The surface our binder covers is a largely helical patch on a MerR family transcriptional regulator from Dehalococcoides mccartyi, where nonpolar side chains lie beside charged ones. The binder is a helical miniprotein of 94 residues, and it meets this patch with its first and second helices.

Here is the target: MSSEKTGEQEKTRGPNNFTMAIAVKLTGVDPYRIRKYEEGGLLTPERTEGHQRLFSEKDIEIIKQAAKLEDEGINVEGIKAILAMRRGERK

And here is the starting binder: DAEREFRRFQRGMRHVLRDARILLRGIRREARRDGGRDRRELRRKLRRLRNESLDMIQDIADYYLEELRDYPELRREVRRIARDAKREVRRETQ

The predicted pose of the binder on its target:
């Protein structure tokens, strides 16, 4: 049922389709924290036919921002609120 | 290095279990305030917590199994620790 998505997304396999392993390398944020941010609703990575997560460049930026705020002691709910305000102001 | 990656795995597992226990206590507190009136909602919340925690454990284990592909002794420990963590989640959410 996802064959159309696979064909089109393979054409766009550039830097906007990062696996978990690449996301960890690009952000320096371990997989537990990244999964926690996803579960908290901060990002919604796409899935392959094999159910692997694919992160976009926007997801990478969210992970970086979330990790910085978490390091400052802000919990996921607070991070979500802050990032939503930033997104509304940074069009 | 492999030892650092393995310790990061161990820390991740501890965090998953701690988060699950915190959420579980919240679910049970809410059910007590409701006086047990909505047992279907309680079971639904417990099932969701279990499934999300099990999925997270496996995702984390899969990442570190690949990072440690050249270290079979550490891979065995990753599998054992993940298996034990899943057993604990199932026990606590039944």
């Amino acid at each position: 049922m996802s064959s159309e998505k696979t064909g089109e997304q393979e054409k766009t396999r550039g830097p906007n389709n990062f696996t978990m392993a690449i996301a960890v390398k690009l952000t320096g944020v371990d997989p537990y924290r990244i999964r926690k941010y996803e579960e908290g609703g901060l990002l919604t990575p796409e899935r392959t036919e094999g159910h692997q997560r694919l992160f976009s460049e926007k997801d990478i930026e969210i992970i970086k921002q979330a990790a910085k705020l978490e390091d400052e002691g802000i919990n996921v709910e607070g991070i979500k609120a802050i990032l939503a305000m930033r997104r509304g102001e940074r069009k | 290095d492999a030892e650092r990656e393995f310790r990061r795995f161990q820390r991740g597992m501890r965090h998953v279990l701690r988060d699950a226990r915190i959420l579980l206590r919240g679910i049970r507190r809410e059910a007590r305030r409701d006086g047990g009136r909505d047992r279907r909602e309680l079971r639904r919340k417990l099932r969701r917590l279990r499934n999300e925690s099990l999925d997270m454990i496996q995702d984390i284990a899969d990442y570190y199994l690949e990072e440690l592909r050249d270290y079979p002794e550490l891979r065995r420990e990753v599998r054992r620790i993940a298996r034990d963590a899943k057993r604990e989640v199932r026990r606590e959410t039944q």

Nothing you will hear comes from an experiment; structures and binding outcomes alike are computed. Each variant is made from the best design so far, which I call the parent sequence, and its substitutions carry forward only if it improves on that parent.

We begin with H15N/E52Y/D70N. The binder's His15, in the first helix, rests on target Tyr32. Its Glu52, in the second, sits near target Glu39, and its loop residue Asp70 has no steady contact. With these substitutions, predicted affinity rises, and we have a new parent sequence. Asn15 still rests on Tyr32, Asn70 stays clear, and Tyr52 lies against Glu39. Relief of repulsion between negative charges is a plausible reason, though no substitution is tested alone.

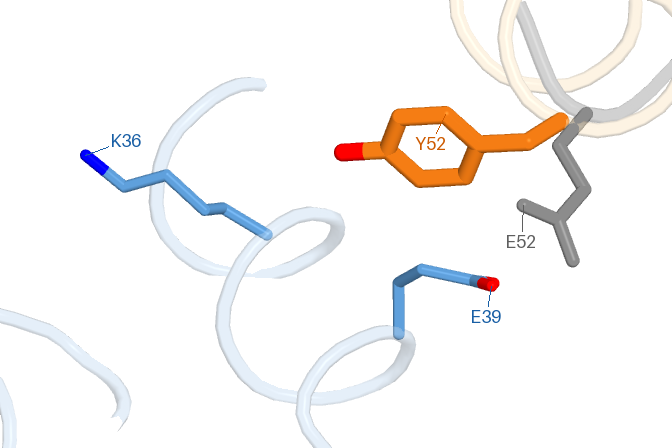
Here is E52Y beside target Lys36 and Glu39, with the old side chain gray, the new one orange and the target's residues blue. Only one of the repeated predictions is pictured each time, with dashes for its possible hydrogen bonds; only those that persist from model to model count as bonds in the text.

Next comes D59S/I60T, in the second helix. Asp59 forms salt bridges with target Arg35 and Arg53, and Ile60 leans on target Tyr32. The affinity prediction comes back sharply down. The binder shifts, its Asn15 reaching target Asp30 and Arg33, while Ser59 and Thr60 only graze the surface. Small polar side chains probably replace neither the charge pairing nor the nonpolar contact.

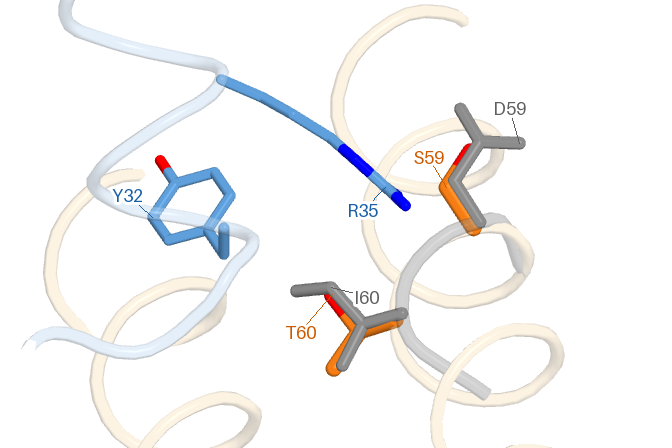
D59S/I60T appears with target Tyr32 and Arg35, the old binder overlaid on the new pose.

In N15T/M56K/I60M, all the original residues touch target Tyr32, and Met56 also touches target Arg35. So here's the deal: this variant is predicted to bind far worse. No reliable pose emerges, so I cannot give you new contacts. A lysine beside Arg35 may be repelled, but that is a guess.

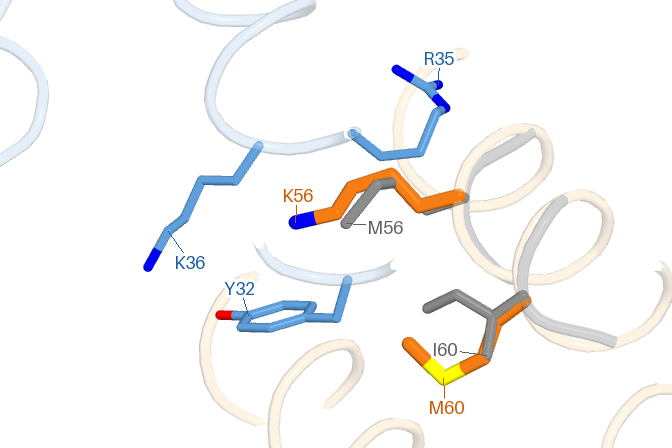
M56K/I60M is overlaid on the earlier pose, near target Tyr32, Arg35 and Lys36.

Now take V16A/M56S/Y64H. Val16 and Met56 sit against target Tyr32, and Tyr64 against target Pro31. After these substitutions, modelled affinity is lower. The binder adopts a different pose, with His64 hydrogen bonding to the backbone of target Gly50, and Ala16 and Ser56 just brushing target Gln52 and Arg53. Shrinking the side chains around Tyr32 may loosen the original seating.

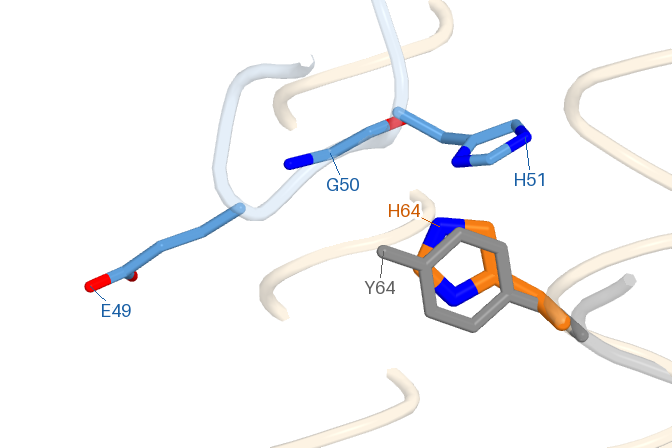
Y64H appears with target Glu49, Gly50 and His51, the old binder overlaid on the new pose.

D19R/I60T/Y64F changes Asp19, which hydrogen bonds to target Tyr32, along with Ile60 on that same ring and Tyr64 on target Pro31. When we examine predicted binding, we find a large loss relative to the parent sequence. The binder cannot be placed with confidence. One possible cause is that arginine cannot accept a hydrogen bond as aspartate does.

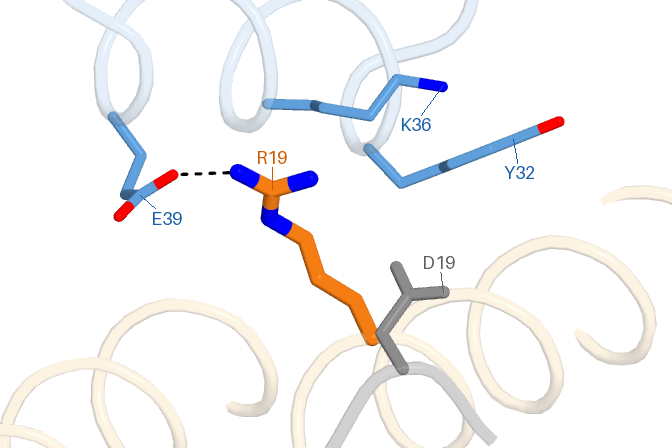
This is D19R, with target Tyr32, Lys36 and Glu39.

Y52Q/E92L replaces Tyr52, which lies against target Glu39, and Glu92, in the third helix and off the interface. These substitutions make the binder a better one in the prediction, and it becomes the parent sequence. Gln52 keeps the contact with Glu39 and adds a hydrogen bond, while Leu92 finds no partner. An amide donating to a carboxylate is the likelier explanation, although Leu92 could contribute indirectly.

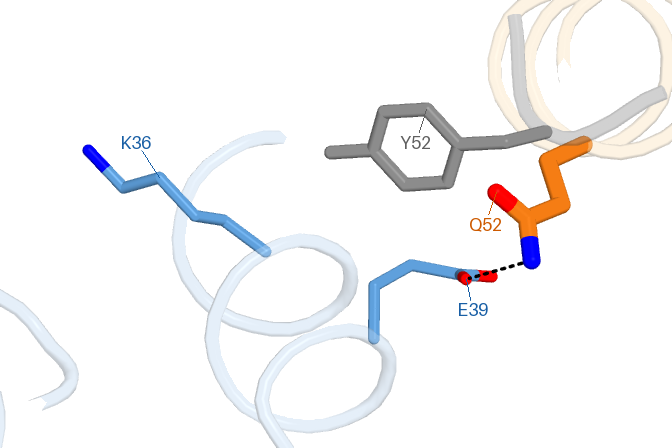
Here we see Y52Q beside target Lys36 and Glu39.

In G12S/E67Q/E77R, Gly12 only skims target Tyr32, and neither glutamate has a steady contact. Through these substitutions, computed affinity rises, so they too enter the parent sequence. Ser12 lightly touches target Asp30 and Tyr32, Gln67 brushes target Ala21, and Arg77 stays clear. The binder's Tyr63 also regains contact with target Met20. Such modest changes do not clearly explain the gain.

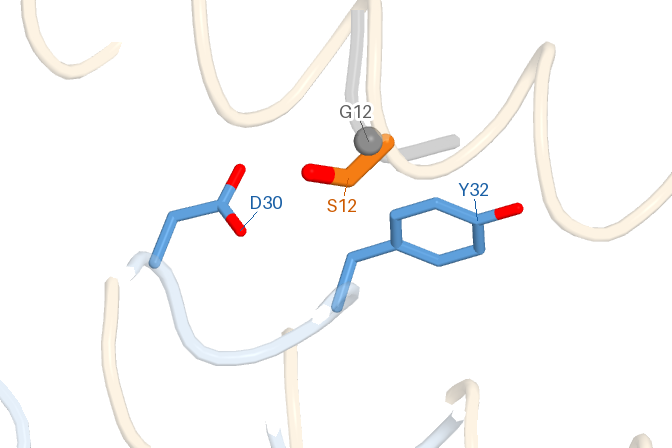
G12S is shown next to target Asp30 and Tyr32.

M56Y/D59W/Y63I runs along the second helix. Met56 touches target Tyr32 and Arg35, Asp59 pairs with target Arg35 and Arg53, and Tyr63 covers target Met20, Ala21, Val24 and Pro31. The verdict on predicted affinity is steeply down. Tyr56 hydrogen bonds to target Glu39 and Trp59 lies across Met20, Pro31 and Arg35, but Ile63 reaches only Pro31. The salt bridges from position 59 vanish, binder Asp55 loses Arg53, and binder Gln52 loses Glu39. The added aromatic contact apparently cannot repay those losses.

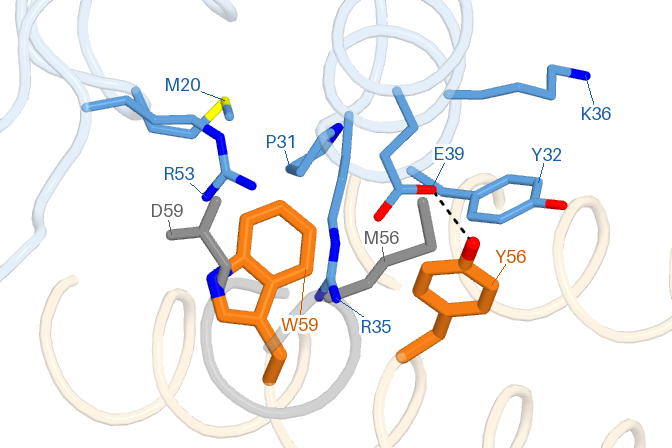
M56Y/D59W sits among target Met20, Pro31, Tyr32, Arg35, Glu39 and Arg53.

S12E/N15M/D55Y changes Ser12 and Asn15, both near target Tyr32, and Asp55, which forms salt bridges with target Arg35, Arg47 and Arg53. The story here is that the variant is expected to bind much worse. There is no dependable pose to inspect. I suspect the missing charge at the arginine cluster, though Glu12 might also repel target Asp30.

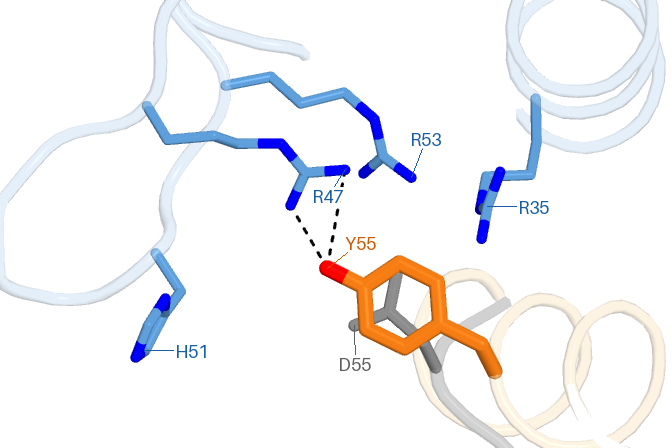
D55Y is drawn with target Arg35, Arg47, His51 and Arg53.

With D19Y/D59W, we replace the aspartate that hydrogen bonds to target Tyr32 and the one that bridges target Arg35 and Arg53. Afterward, predicted affinity is far lower. The binder's placement is uncertain, but bulky neutral rings plausibly cannot do the polar work of these small carboxylates.

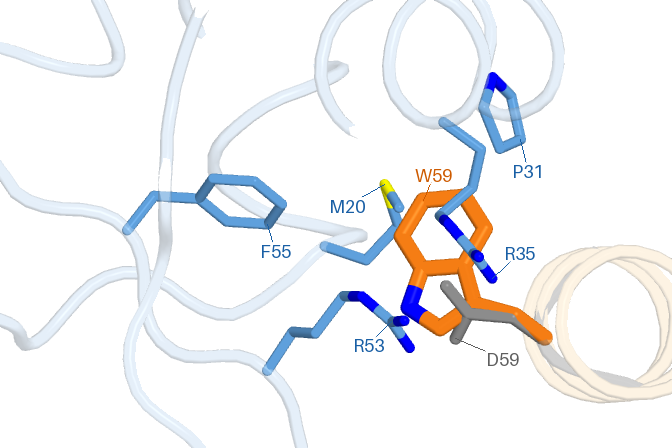
D59W is overlaid on the earlier pose, near target Met20, Pro31, Arg35 and Arg53.

Consider G26A/Q52Y/M56A. Gly26 has no steady contact, binder Gln52 hydrogen bonds to target Glu39, and Met56 spans target Tyr32 and Arg35. Comparing computed binding with the parent sequence gives a large loss. Ala26 stays clear, Tyr52 touches Glu39 without the hydrogen bond, and Ala56 retains only Arg35. The unchanged Asp55 also loses its bridges to target Arg35 and Arg53, suggesting that neighboring side chains help hold it in position.

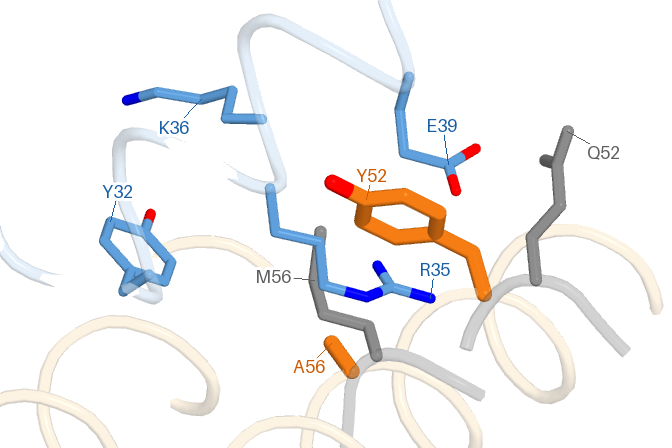
Q52Y/M56A appears beside target Tyr32, Arg35, Lys36 and Glu39.

R18S/D59E replaces Arg18, which grazes target Tyr32, and lengthens Asp59, the partner of target Arg35 and Arg53. This makes the binder worse in predicted binding. Ser18 has no steady contact. Glu59 keeps the bridge to Arg53 and touches target Met20, but merely lies against Arg35. Reach may matter as well as charge, though we cannot exclude an effect of R18S.

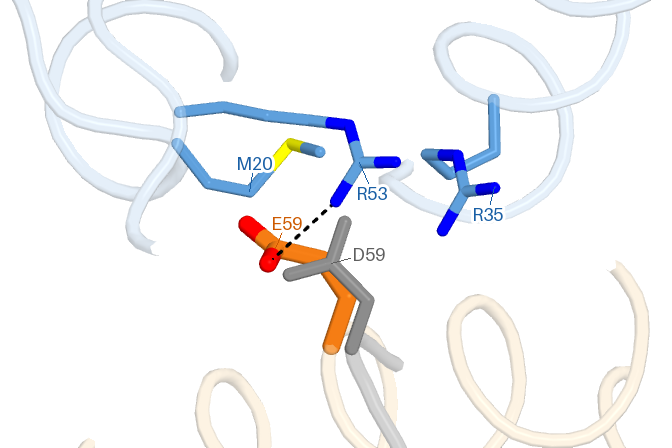
Here is D59E with target Met20, Arg35 and Arg53.

V16I/D55F/M56F enlarges Val16 and Met56, both on target Tyr32, and Asp55, at the target's arginine cluster. So modified, the binder's expected affinity falls a long way. Ile16 and Phe56 keep Tyr32, and Phe56 adds target Lys36. But Phe55 only rests on target Arg35, and binder Gln52 lets go of target Glu39. Again, bulk seems a poor exchange for polar pairing.

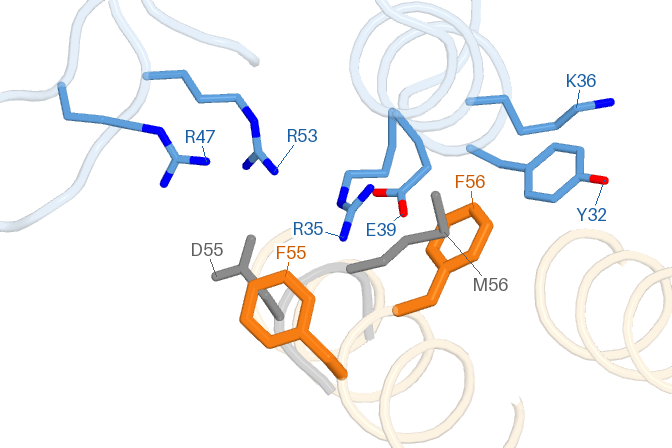
D55F/M56F is shown among target Tyr32, Arg35, Lys36, Glu39, Arg47 and Arg53.

D59E/I60L keeps the chemical class of both residues: Asp59, paired with target Arg35 and Arg53, and Ile60, which now sits on target Pro31 and Tyr32. The predicted affinity reads far down. Without a trustworthy pose, contacts cannot tell us why. Since the earlier variant carrying D59E suffers less, isoleucine's particular shape may matter.

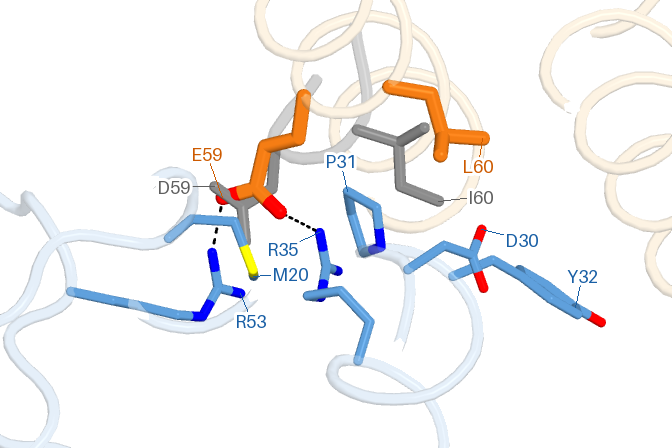
D59E/I60L appears with target Pro31, Tyr32, Arg35 and Arg53.

In I60L/Y63E/Y64W, all the original residues touch target Pro31, with Tyr63 extending over target Met20, Ala21 and Val24. Here's how it goes: modelled binding is far worse. The pose shifts, Glu63 pairs with target Arg53, and binder Asp55 loses that partner. Trp64 covers Met20 and Pro31, while Leu60 makes only glancing contact. A carboxylate probably suits the nonpolar patch poorly and may pull the helix out of register.

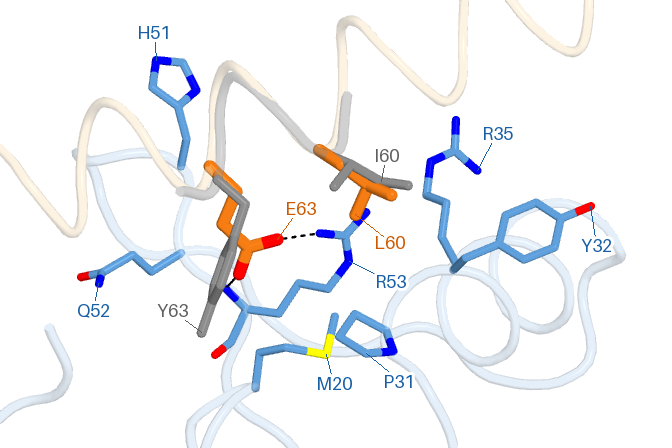
I60L/Y63E appears with target Met20, Pro31, Tyr32 and Arg53, the old binder overlaid on the new pose.

S12V/D19S/Q52S alters Ser12, which skims target Asp30 and Tyr32, plus Asp19 and Gln52, which hydrogen bond to target Tyr32 and Glu39 respectively. After this, computed affinity is much lower. No convincing pose is found; serine may simply be too short to maintain those hydrogen bonds.

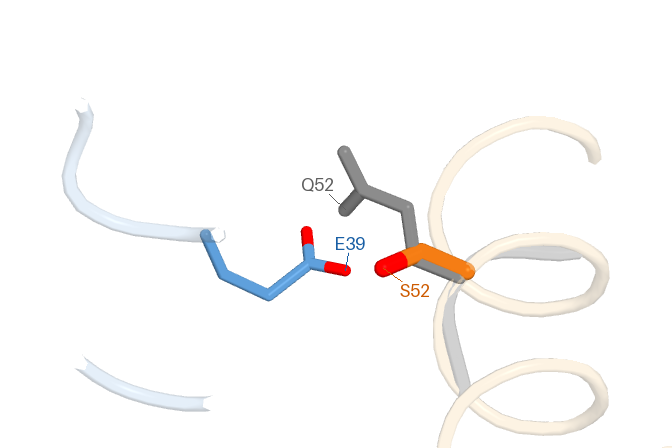
Q52S is overlaid on the earlier pose, beside target Glu39.

In A2I/E5L/M56Q, only Met56 has steady contacts, with target Tyr32 and Arg35. We look at predicted binding, and the result is a large loss against the parent sequence. Ile2 and Leu5 stay clear, and Gln56 keeps Arg35 but leaves Tyr32. Binder Ser12 and Tyr64 gain hydrogen bonds to target Asp30, yet Asp55 loses its bridges to target Arg35 and Arg53. That echoes the variant with Ala56, hinting that methionine supports those bridges.

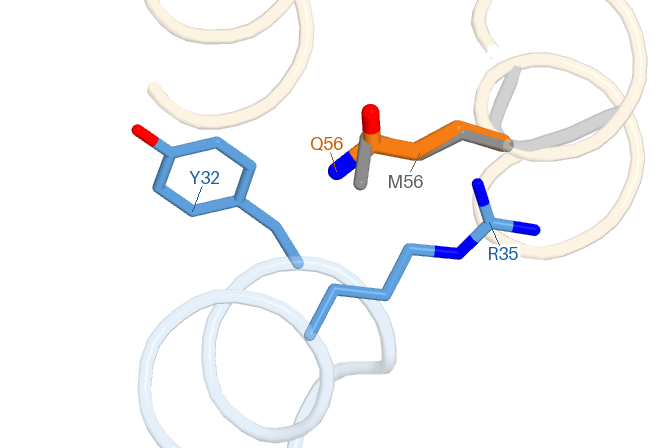
M56Q appears with target Tyr32 and Arg35, the old binder overlaid on the new pose.

I60A/Y64H replaces Ile60, on target Pro31 and Tyr32, and Tyr64, also on Pro31. These substitutions are predicted to make binding far weaker. His64 keeps Pro31, but Ala60 loses steady contact. Salt bridges appear from the first helix to target Asp30 and Lys36, while binder Asp55 loses target Arg53. The new bridges apparently cannot make up for the lost contacts.

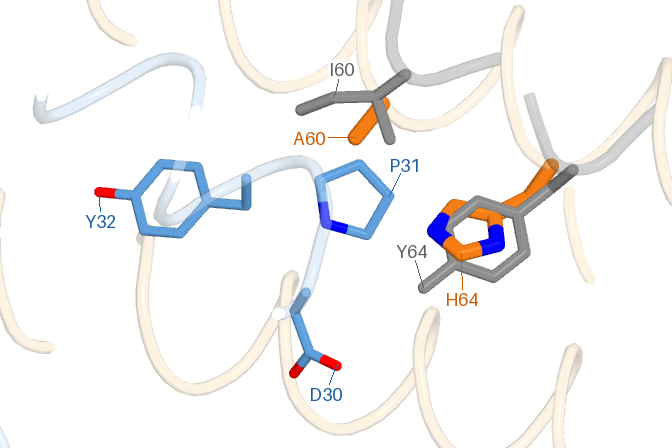
I60A/Y64H is drawn beside target Asp30, Pro31 and Tyr32.

The best design overall, then, carries G12S/H15N/E52Q/E67Q/D70N/E77R/E92L. It is predicted to bind far better than the start, with a confidently modelled interface.

Its sequence is: DAEREFRRFQRSMRNVLRDARILLRGIRREARRDGGRDRRELRRKLRRLRNQSLDMIQDIADYYLEQLRNYPELRRRVRRIARDAKREVRRLTQ

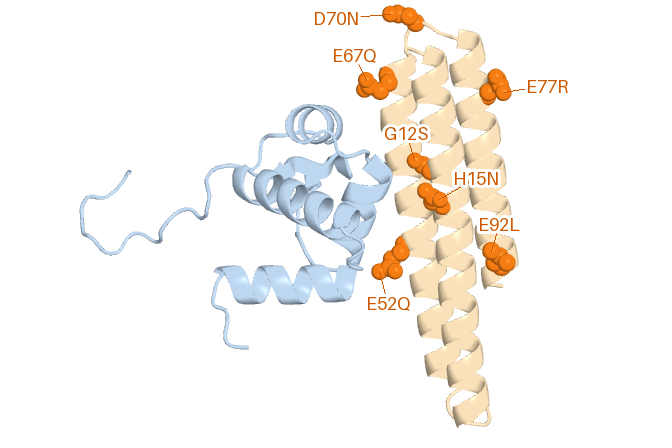
This is the whole final complex, target pale blue and binder pale orange, with side chains that differ from the start as orange spheres.

So what does this target want? Because the substitutions come in groups, each preference is an inference. The predictions favor short acidic side chains at binder positions 55 and 59, facing target Arg35 and Arg53, with Asp55 also reaching Arg47. Beside them they favor nonpolar Met56 on target Tyr32 and Arg35, and Ile60 on target Pro31 and Tyr32. The binder's aromatic Tyr63 covers the target's Met20, Ala21 and Val24, and joins Tyr64 on Pro31. From the first helix, Asn15 and Val16 flank target Tyr32 while Asp19 hydrogen bonds to it. At binder position 52, the favored choice is glutamine, a neutral hydrogen bond donor for target Glu39.

The predictions argue against placing an acid opposite Glu39, trading the interface aspartates for aromatic rings, and making positions 56 and 60 smaller or more polar. Even variants with conservative swaps at 59 and 60 fare worse, so they favor preserving both the charge and the shape of this central stretch of helix.